# Mutating a Minibinder Against Ribonuclease VapC

The chosen site on bacterial ribonuclease VapC poses a mixed chemical problem. Hydrophobic side chains lie among acidic and basic ones, and much of the surface consists of loops with exposed backbone. A binder must cover the nonpolar groups without depriving the polar ones of partners. All structures here are computed, so every effect on binding should be read as a prediction rather than a measurement.

The target sequence is: MKADVLVDTSIWIEYFNHRQSENGETVEDLLRKGRVVLTGIVVTELLQGAKLKNEFDAILNSILALPFLDATLNTWIEAGRIFYSLRKKGVTIPTTDVVLASLAKENQCLLFSLDSHFERIPGLKLYPEPVLKRPR

The starting design, a helical minibinder of 88 residues, is: MSRREWLRENAERLIRYLRRKAAEGKLNDPETIVKMARAAINIVRRADDLSDEERKELAKEILREGGVSEEDIKILDKELDEILKEME

Backbone model:
């Protein structure tokens, strides 16, 4: 069974606004294959962006039935550790992003995001999976 | 959280979601019913200690508890097998 994919808010926005884009089609495929997982930060960020009730309801109908990852005390502690460690190296990443990273690592998920900040987090696996045996 | 505890919590959440849709009169559309079947399979396929047949029966129980009719559940039987294969 392939790893689950935690899709962050930036990718979800592209899916909702540009369904036929490369990323929009990728999310559609991941959803069909049951690989997408949800977390509370993404829920809040998506819903806070809705301006009309029908937008709010459409977002809910798209995500509310997805498998959900809860944060625990250990999730929050590890997020703090990630932030602290990176700051000592002169790298600052938003708190919400380190929490997503903590969740993804804890649950052995790939994180799918437009934000290159995630490349700086040690041990975090990113979607798409690395391609082996066919280098260019 | 343990795998069993996660499965229980996600199944209960889906059941509440289904009951809300049923109360709104939104569980009579075939596309919606298939979508909810996919959601149920997506949860139960993560039960490592169950066979695919046992997973399918658990998905039917989630749908039943959520308010999907026995008639619709019977129609879904082959669709549930196809969804399980697709999500392997």
């Amino acid at each position: 069974m392939k790893a689950d994919v935690l899709v962050d808010t930036s990718i979800w926005i592209e899916y909702f606004n540009h369904r036929q884009s490369e990323n929009g089609e990728t999310v559609e495929d991941l959803l069909r294959k049951g690989r997408v997982v949800l977390t509370g930060i993404v829920v809040t960020e998506l819903l806070q962006g809705a301006k009309l009730k029908n937008e709010f309801d459409a977002i809910l109908n798209s995500i509310l039935a997805l498998p959900f990852l809860d944060a625990t005390l250990n999730t929050w502690i590890e997020a703090g550790r990630i932030f602290y460690s990176l700051r000592k190296k002169g790298v600052t990443i938003p708190t919400t992003d380190v929490v997503l990273a903590s969740l993804a690592k804890e649950n052995q998920c790939l994180l799918f995001s437009l934000d290159s900040h995630f490349e700086r987090i040690p041990g975090l696996k990113l979607y798409p999976e690395p391609v082996l045996k066919r280098p260019r | 959280m343990s795998r069993r505890e996660w499965l229980r919590e996600n199944a209960e959440r889906l059941i509440r979601y289904l009951r809300r849709k049923a109360a709104e009169g939104k569980l009579n559309d075939p596309e919606t019913i298939v979508k909810m079947a996919r959601a149920a399979i997506n949860i139960v396929r993560r039960a490592d200690d169950l066979s695919d047949e046992e997973r399918k029966e658990l998905a039917k129980e989630i749908l039943r508890e959520g308010g999907v009719s026995e008639e619709d559940i019977k129609i879904l039987d082959k669709e549930l097998d196809e969804i399980l294969k697709e999500m392997e």

Each mutant is made from, and compared with, the best design so far, called the incumbent. Mutations are always in the binder.

## Asn10→Leu

Asn10, in the binder's first helix, hydrogen-bonds to the backbone of target Phe68. The leucine mutant ranks far lower and has no reliable bound pose. Leucine is similar in size but its side chain cannot hydrogen-bond, so it probably leaves that backbone without a partner.

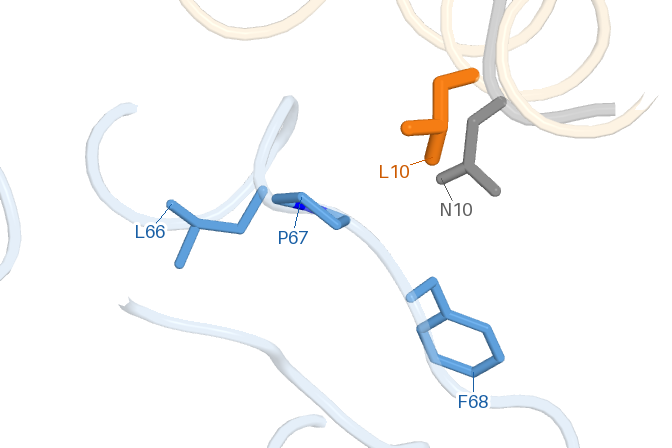
Asn10→Leu is shown near target Leu66, Pro67 and Phe68, with the old side chain in gray, the new one in orange and target residues in blue. Only one of the repeated predictions is pictured each time, with dashes for its possible hydrogen bonds; the text follows the consensus of the predictions, so the two can differ.

## Arg46→Ser

From the second helix, Arg46 forms a salt bridge with target Asp4, hydrogen-bonds to the Gly34 backbone and rests on Pro67. With serine, the design underperforms severely in silico, and its placement becomes uncertain. A short, neutral side chain presumably cannot span these partners.

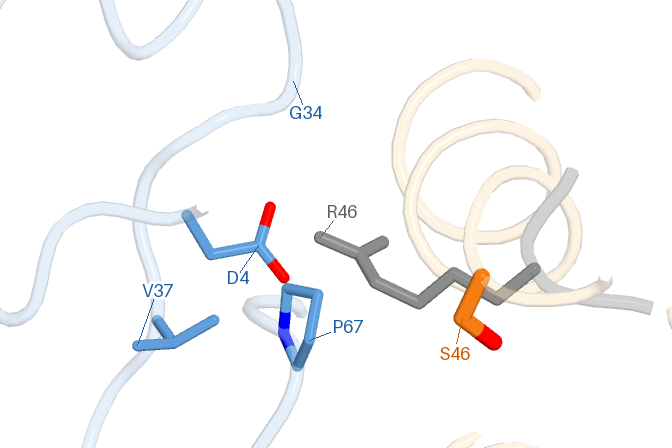
Arg46→Ser is shown with target Asp4, Gly34, Val37 and Pro67.

## Arg20→Leu and Met87→Tyr

Arg20, in the first helix, makes no lasting target contact, while Met87, in the fourth, lies against target Lys33 and Gly34. This mutant ranks much lower. Leu20 remains off the interface and Tyr87 keeps methionine's partners, but binder Arg38 and Glu86 lose their hold on target Arg32. The rigid ring may displace its neighbors, although the two mutations cannot be judged separately.

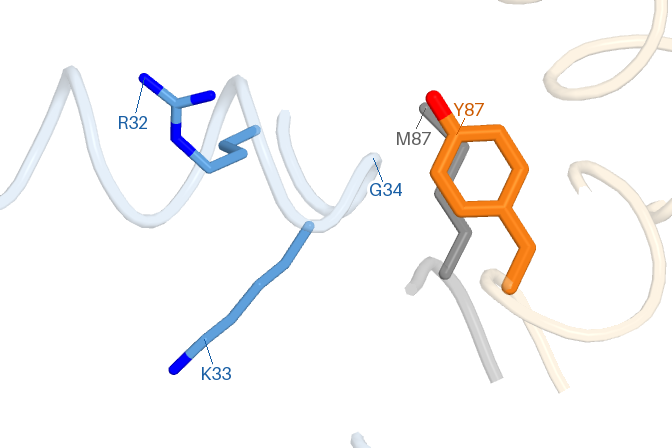
Met87→Tyr is shown with target Arg32, Lys33 and Gly34.

## Glu9→Lys

Glu9, in the first helix, sits close to the similarly charged target Asp70. The lysine mutant outperforms the starting design in silico and becomes the incumbent. Lys9 only grazes Asp70, so relief of repulsion is a likelier explanation than a new ion pair. Binder Leu14 also comes to rest on target Ala65.

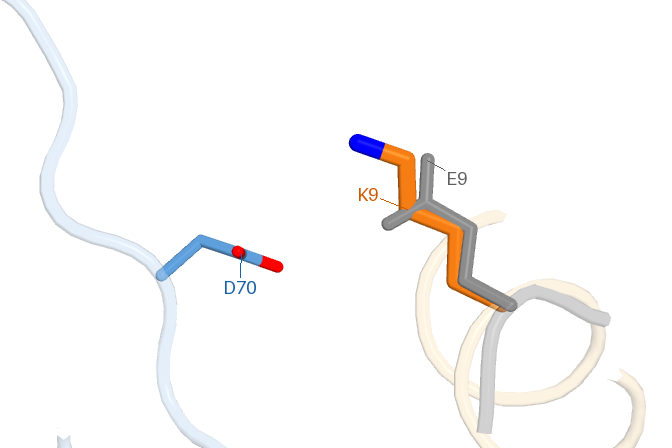
Glu9→Lys is shown with target Asp70.

## Asn10→Asp and Asn42→Ile

Asn10 bonds to the target's Phe68 backbone, and Asn42, in the second helix, fits against target Gly34 and Pro67. Replacing both puts the design far below the incumbent, with no dependable pose. Aspartate lacks the amide's hydrogen-bond donor, and branched isoleucine may fit poorly against the loops; either could be responsible.

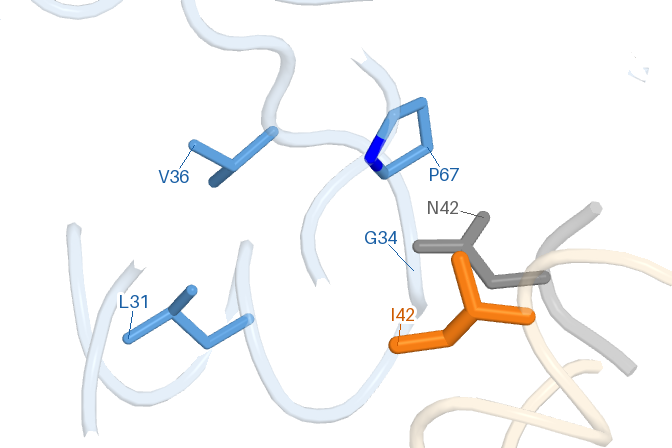
Asn42→Ile is shown with target Leu31, Gly34, Val36 and Pro67.

## Arg46→Lys

This mutation preserves the charge of the arginine that contacts target Asp4, Gly34 and Pro67. The mutant ranks lower. Lys46 retains the salt bridge and backbone hydrogen bond but loses the packing on Pro67. Its milder penalty compared with serine suggests that length and charge supply much of what is needed, and the flat guanidinium group adds a better fit.

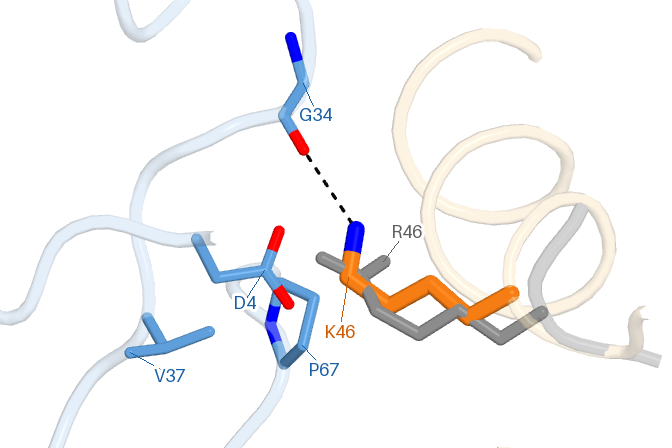
Arg46→Lys is shown with target Asp4, Gly34, Val37 and Pro67.

## Asn42→Tyr

Here the asparagine lying against target Gly34 and Pro67 is replaced on its own. The result is marked underperformance in silico, and no convincing complex emerges. The space between the target's loops is probably too tight for an aromatic ring.

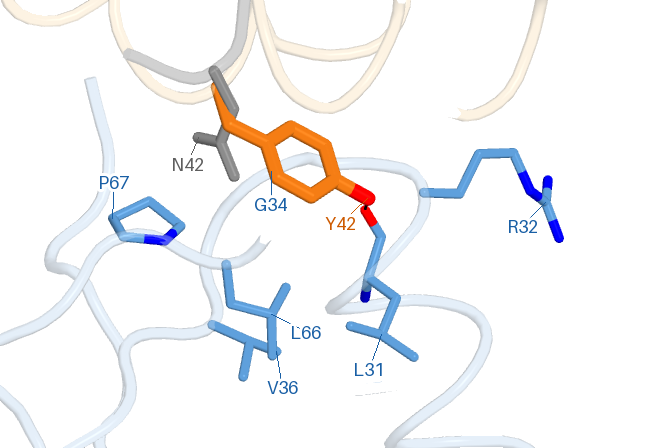
Asn42→Tyr is shown with target Leu31, Arg32, Gly34, Val36, Leu66 and Pro67.

## Met36→Ala and Asn42→Tyr

Met36, in the second helix, just brushes target Ala65, while Asn42 contacts Gly34 and Pro67. The double mutant ranks far lower and again lacks a trustworthy pose. Tyr42 alone suffices for such a drop, so little can be said of Ala36 except that it offers no rescue.

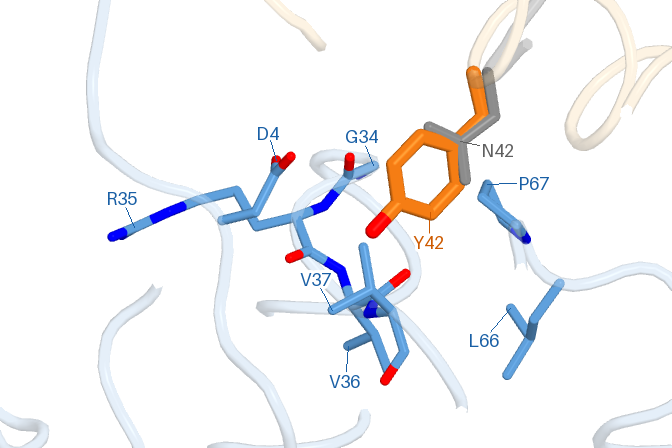
Asn42→Tyr in the double mutant is shown with target Asp4, Gly34, Arg35, Val36, Val37, Leu66 and Pro67.

## Arg45→Leu

Like its neighbor Arg46, Arg45 pairs with target Asp4 and hydrogen-bonds to the Gly34 backbone. With leucine, the design falls well down the ranking. Leu45 makes no persistent target contact, which suggests that one arginine cannot do the work of both.

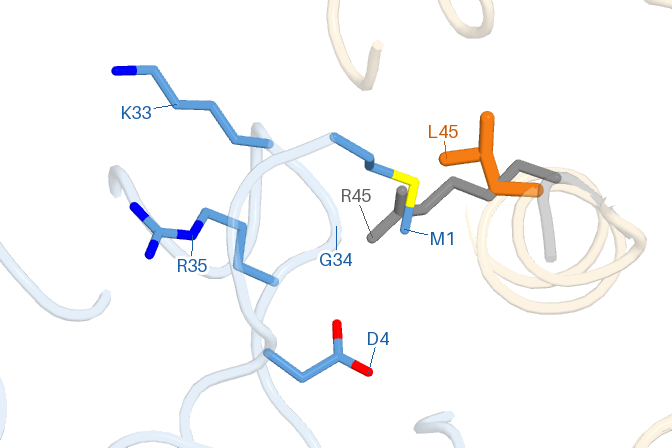
Arg45→Leu is shown with target Met1, Asp4, Lys33, Gly34 and Arg35.

## Arg38→Trp

Arg38, in the second helix, lies along target Arg32 and hydrogen-bonds to its backbone. The tryptophan mutant underperforms heavily in silico, and its binding mode is unresolved. A stiff indole probably cannot reproduce the reach and bonding geometry of arginine.

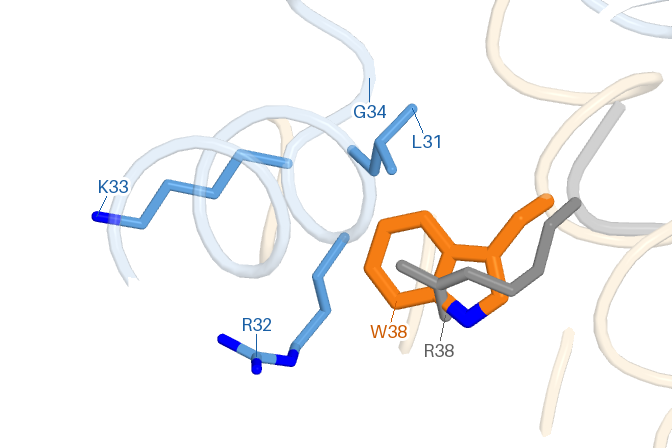
Arg38→Trp is shown with target Leu31, Arg32, Lys33 and Gly34.

## Glu86→Ser

Glu86, in the fourth helix, packs against target Arg32 and forms a salt bridge with it. Serine leaves the design ranked far lower, without a credible pose. Losing both length and negative charge likely releases this edge of the interface.

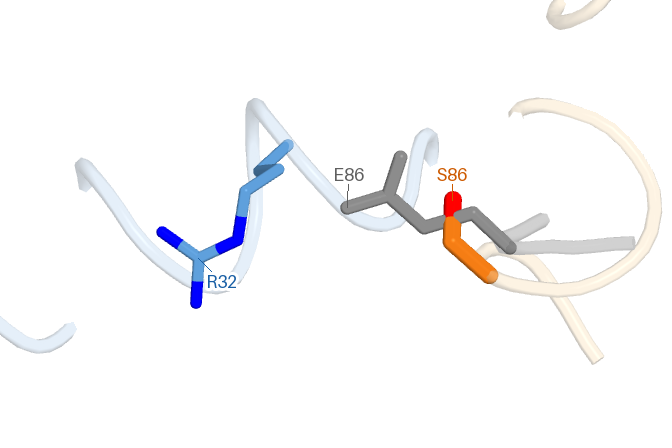
Glu86→Ser is shown with target Arg32.

## Asn10→Gln and Ile33→Leu

Asn10 supplies a hydrogen bond to the target's Phe68 backbone, whereas Ile33, in the second helix, has no regular target contact. The mutant ranks higher and becomes the incumbent, carrying both mutations forward with Lys9. Gln10 keeps the hydrogen bond, Leu33 stays off the interface, and binder Leu14 loses its contact with target Ala65.

These contacts do not explain the gain. The longer amide may bond more comfortably, or both new residues may help through their greater helix propensity, but neither can be credited alone.

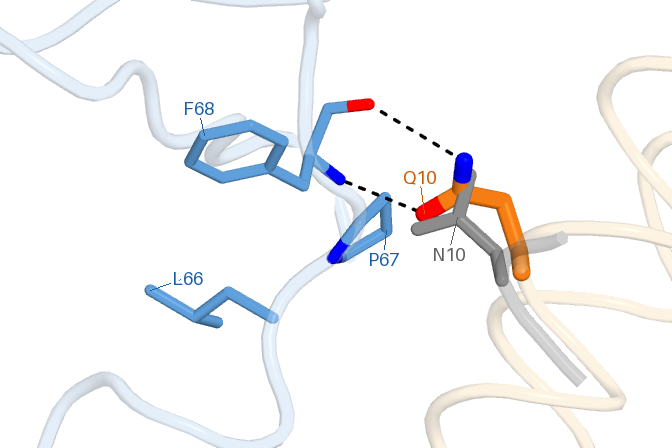
Asn10→Gln is shown with target Leu66, Pro67 and Phe68.

## Arg45→Tyr

In the new incumbent, Arg45 still engages target Asp4 and the Gly34 backbone. The tyrosine mutant underperforms in silico, though by less than the leucine mutant did against its own parent. Tyr45 loses both polar interactions and leans on target Met1, which may provide partial compensation.

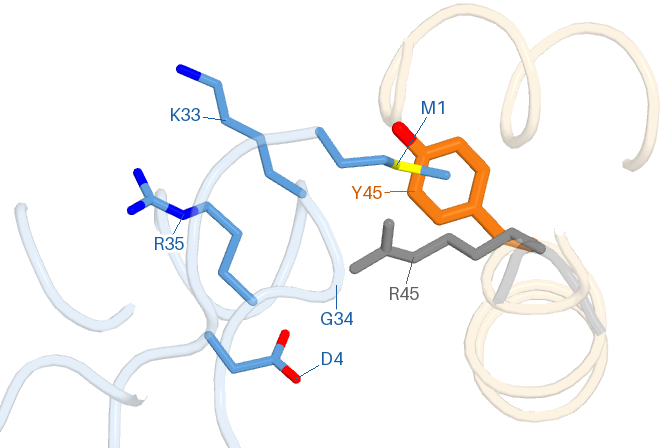
Arg45→Tyr is shown with target Met1, Asp4, Lys33, Gly34 and Arg35.

## Arg13→Leu

Arg13, in the first helix, initially rested on target Phe68 and now forms a salt bridge with Asp70. Leucine ranks much lower and holds no stable contact with the target. As at position 9, the result suggests that charge matters near Asp70.

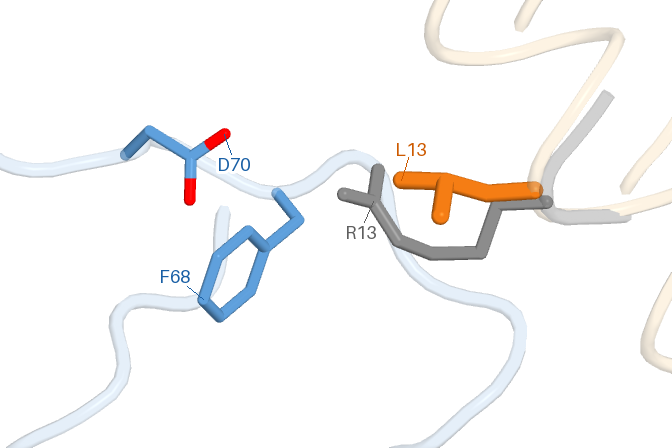
Arg13→Leu is shown with target Phe68 and Asp70.

## Gln10→Val and Tyr17→Val

Gln10 bonds to the target's Phe68 backbone; Tyr17, further along the same helix, covers target Leu64 and Ala65 and hydrogen-bonds to Asn61. The double mutant underperforms by a wide margin in silico, with no well-defined pose. Valine can make neither hydrogen bond, covers less surface and suits helices poorly, but each mutation's share of the loss is unknown.

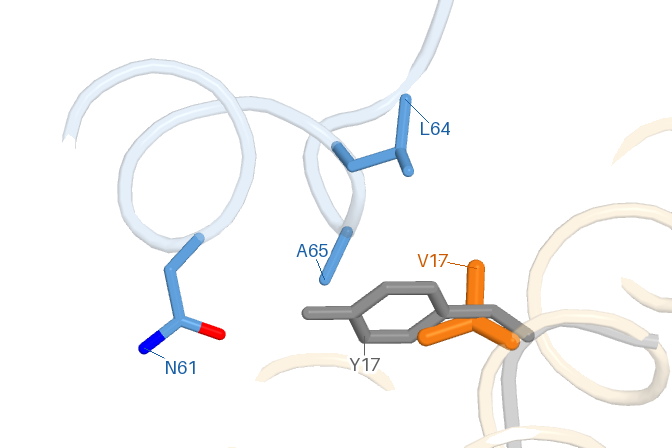
Tyr17→Val, with the mutant laid onto the earlier design's pose, is shown with target Asn61, Leu64 and Ala65.

## Met87→Leu

Met87 packs against target Lys33 and Gly34. Its replacement by leucine ranks far lower. Leu87 touches only Lys33, while binder Asn42 loses target Pro67 and binder Arg45 loses its salt bridge to Asp4. Neighboring contacts also suffered in the Tyr87 mutant, so methionine's flexible, unbranched chain may be what lets this region seat properly.

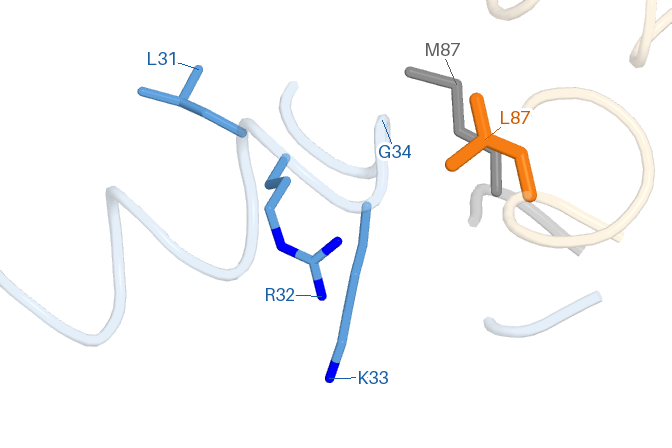
Met87→Leu is shown with target Leu31, Arg32, Lys33 and Gly34.

## Arg3→Lys and Arg45→Tyr

Arg3, in the first helix, makes only glancing contact with target Met1, while Arg45 bonds to Asp4 and Gly34. This mutant ranks lower, much as Arg45→Tyr does alone. Lys3 has no consistent target contact and Tyr45 again settles on Met1, so the loss of Arg45 probably accounts for the result.

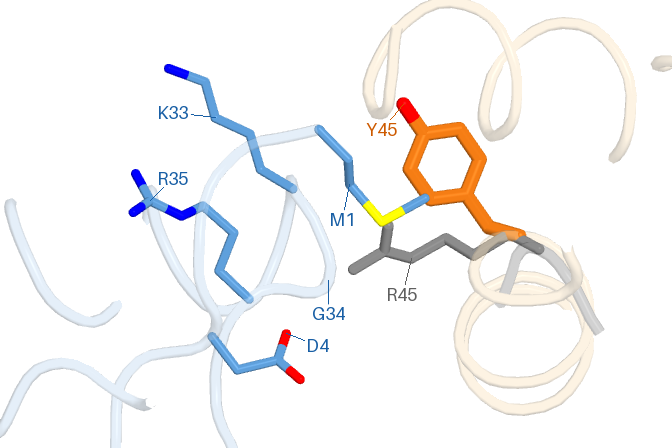
Arg45→Tyr in the double mutant is shown with target Met1, Asp4, Lys33, Gly34 and Arg35.

## The resulting design

The best design overall carries Glu9→Lys, Asn10→Gln and Ile33→Leu. It far outperforms the starting design in silico, and its interface is predicted with confidence.

Its sequence is: MSRREWLRKQAERLIRYLRRKAAEGKLNDPETLVKMARAAINIVRRADDLSDEERKELAKEILREGGVSEEDIKILDKELDEILKEME

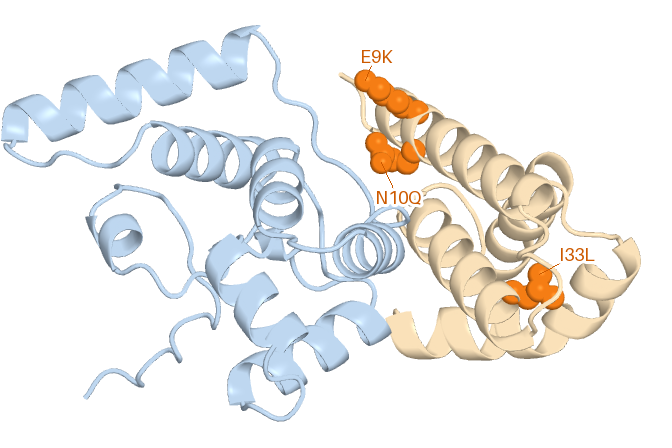
The final complex is shown with the target in pale blue, the binder in pale orange and the side chains that differ from the start as orange spheres.

## What the target asks of a binder

Along the binder's first helix, the predictions favor an amide at position 10 for the target's Phe68 backbone, arginine at 13 for Asp70, and lysine over glutamate at 9. Tyr17 covers target Leu64 and Ala65 and, with binder Lys21, hydrogen-bonds to Asn61. Binder Trp6 packs on target Pro67 and Leu69 and bonds to the Phe68 backbone. Trp6 and Lys21 are untested, however, and Tyr17 is changed only in combination.

On the second and fourth helices, the predictions favor arginines at 45 and 46 for target Asp4 and the Gly34 backbone, and a compact residue such as asparagine at 42. Target Arg32 is best served by binder Arg38 at its backbone and Glu86 at its side chain, while a flexible methionine at 87 suits Lys33 and Gly34.

The changes to avoid, by these predictions, are negative charge beside target Asp70, bulky rings at binder positions 38 and 42, branching at 87, and short or hydrophobic replacements for side chains that pair with the target's charges and exposed backbone.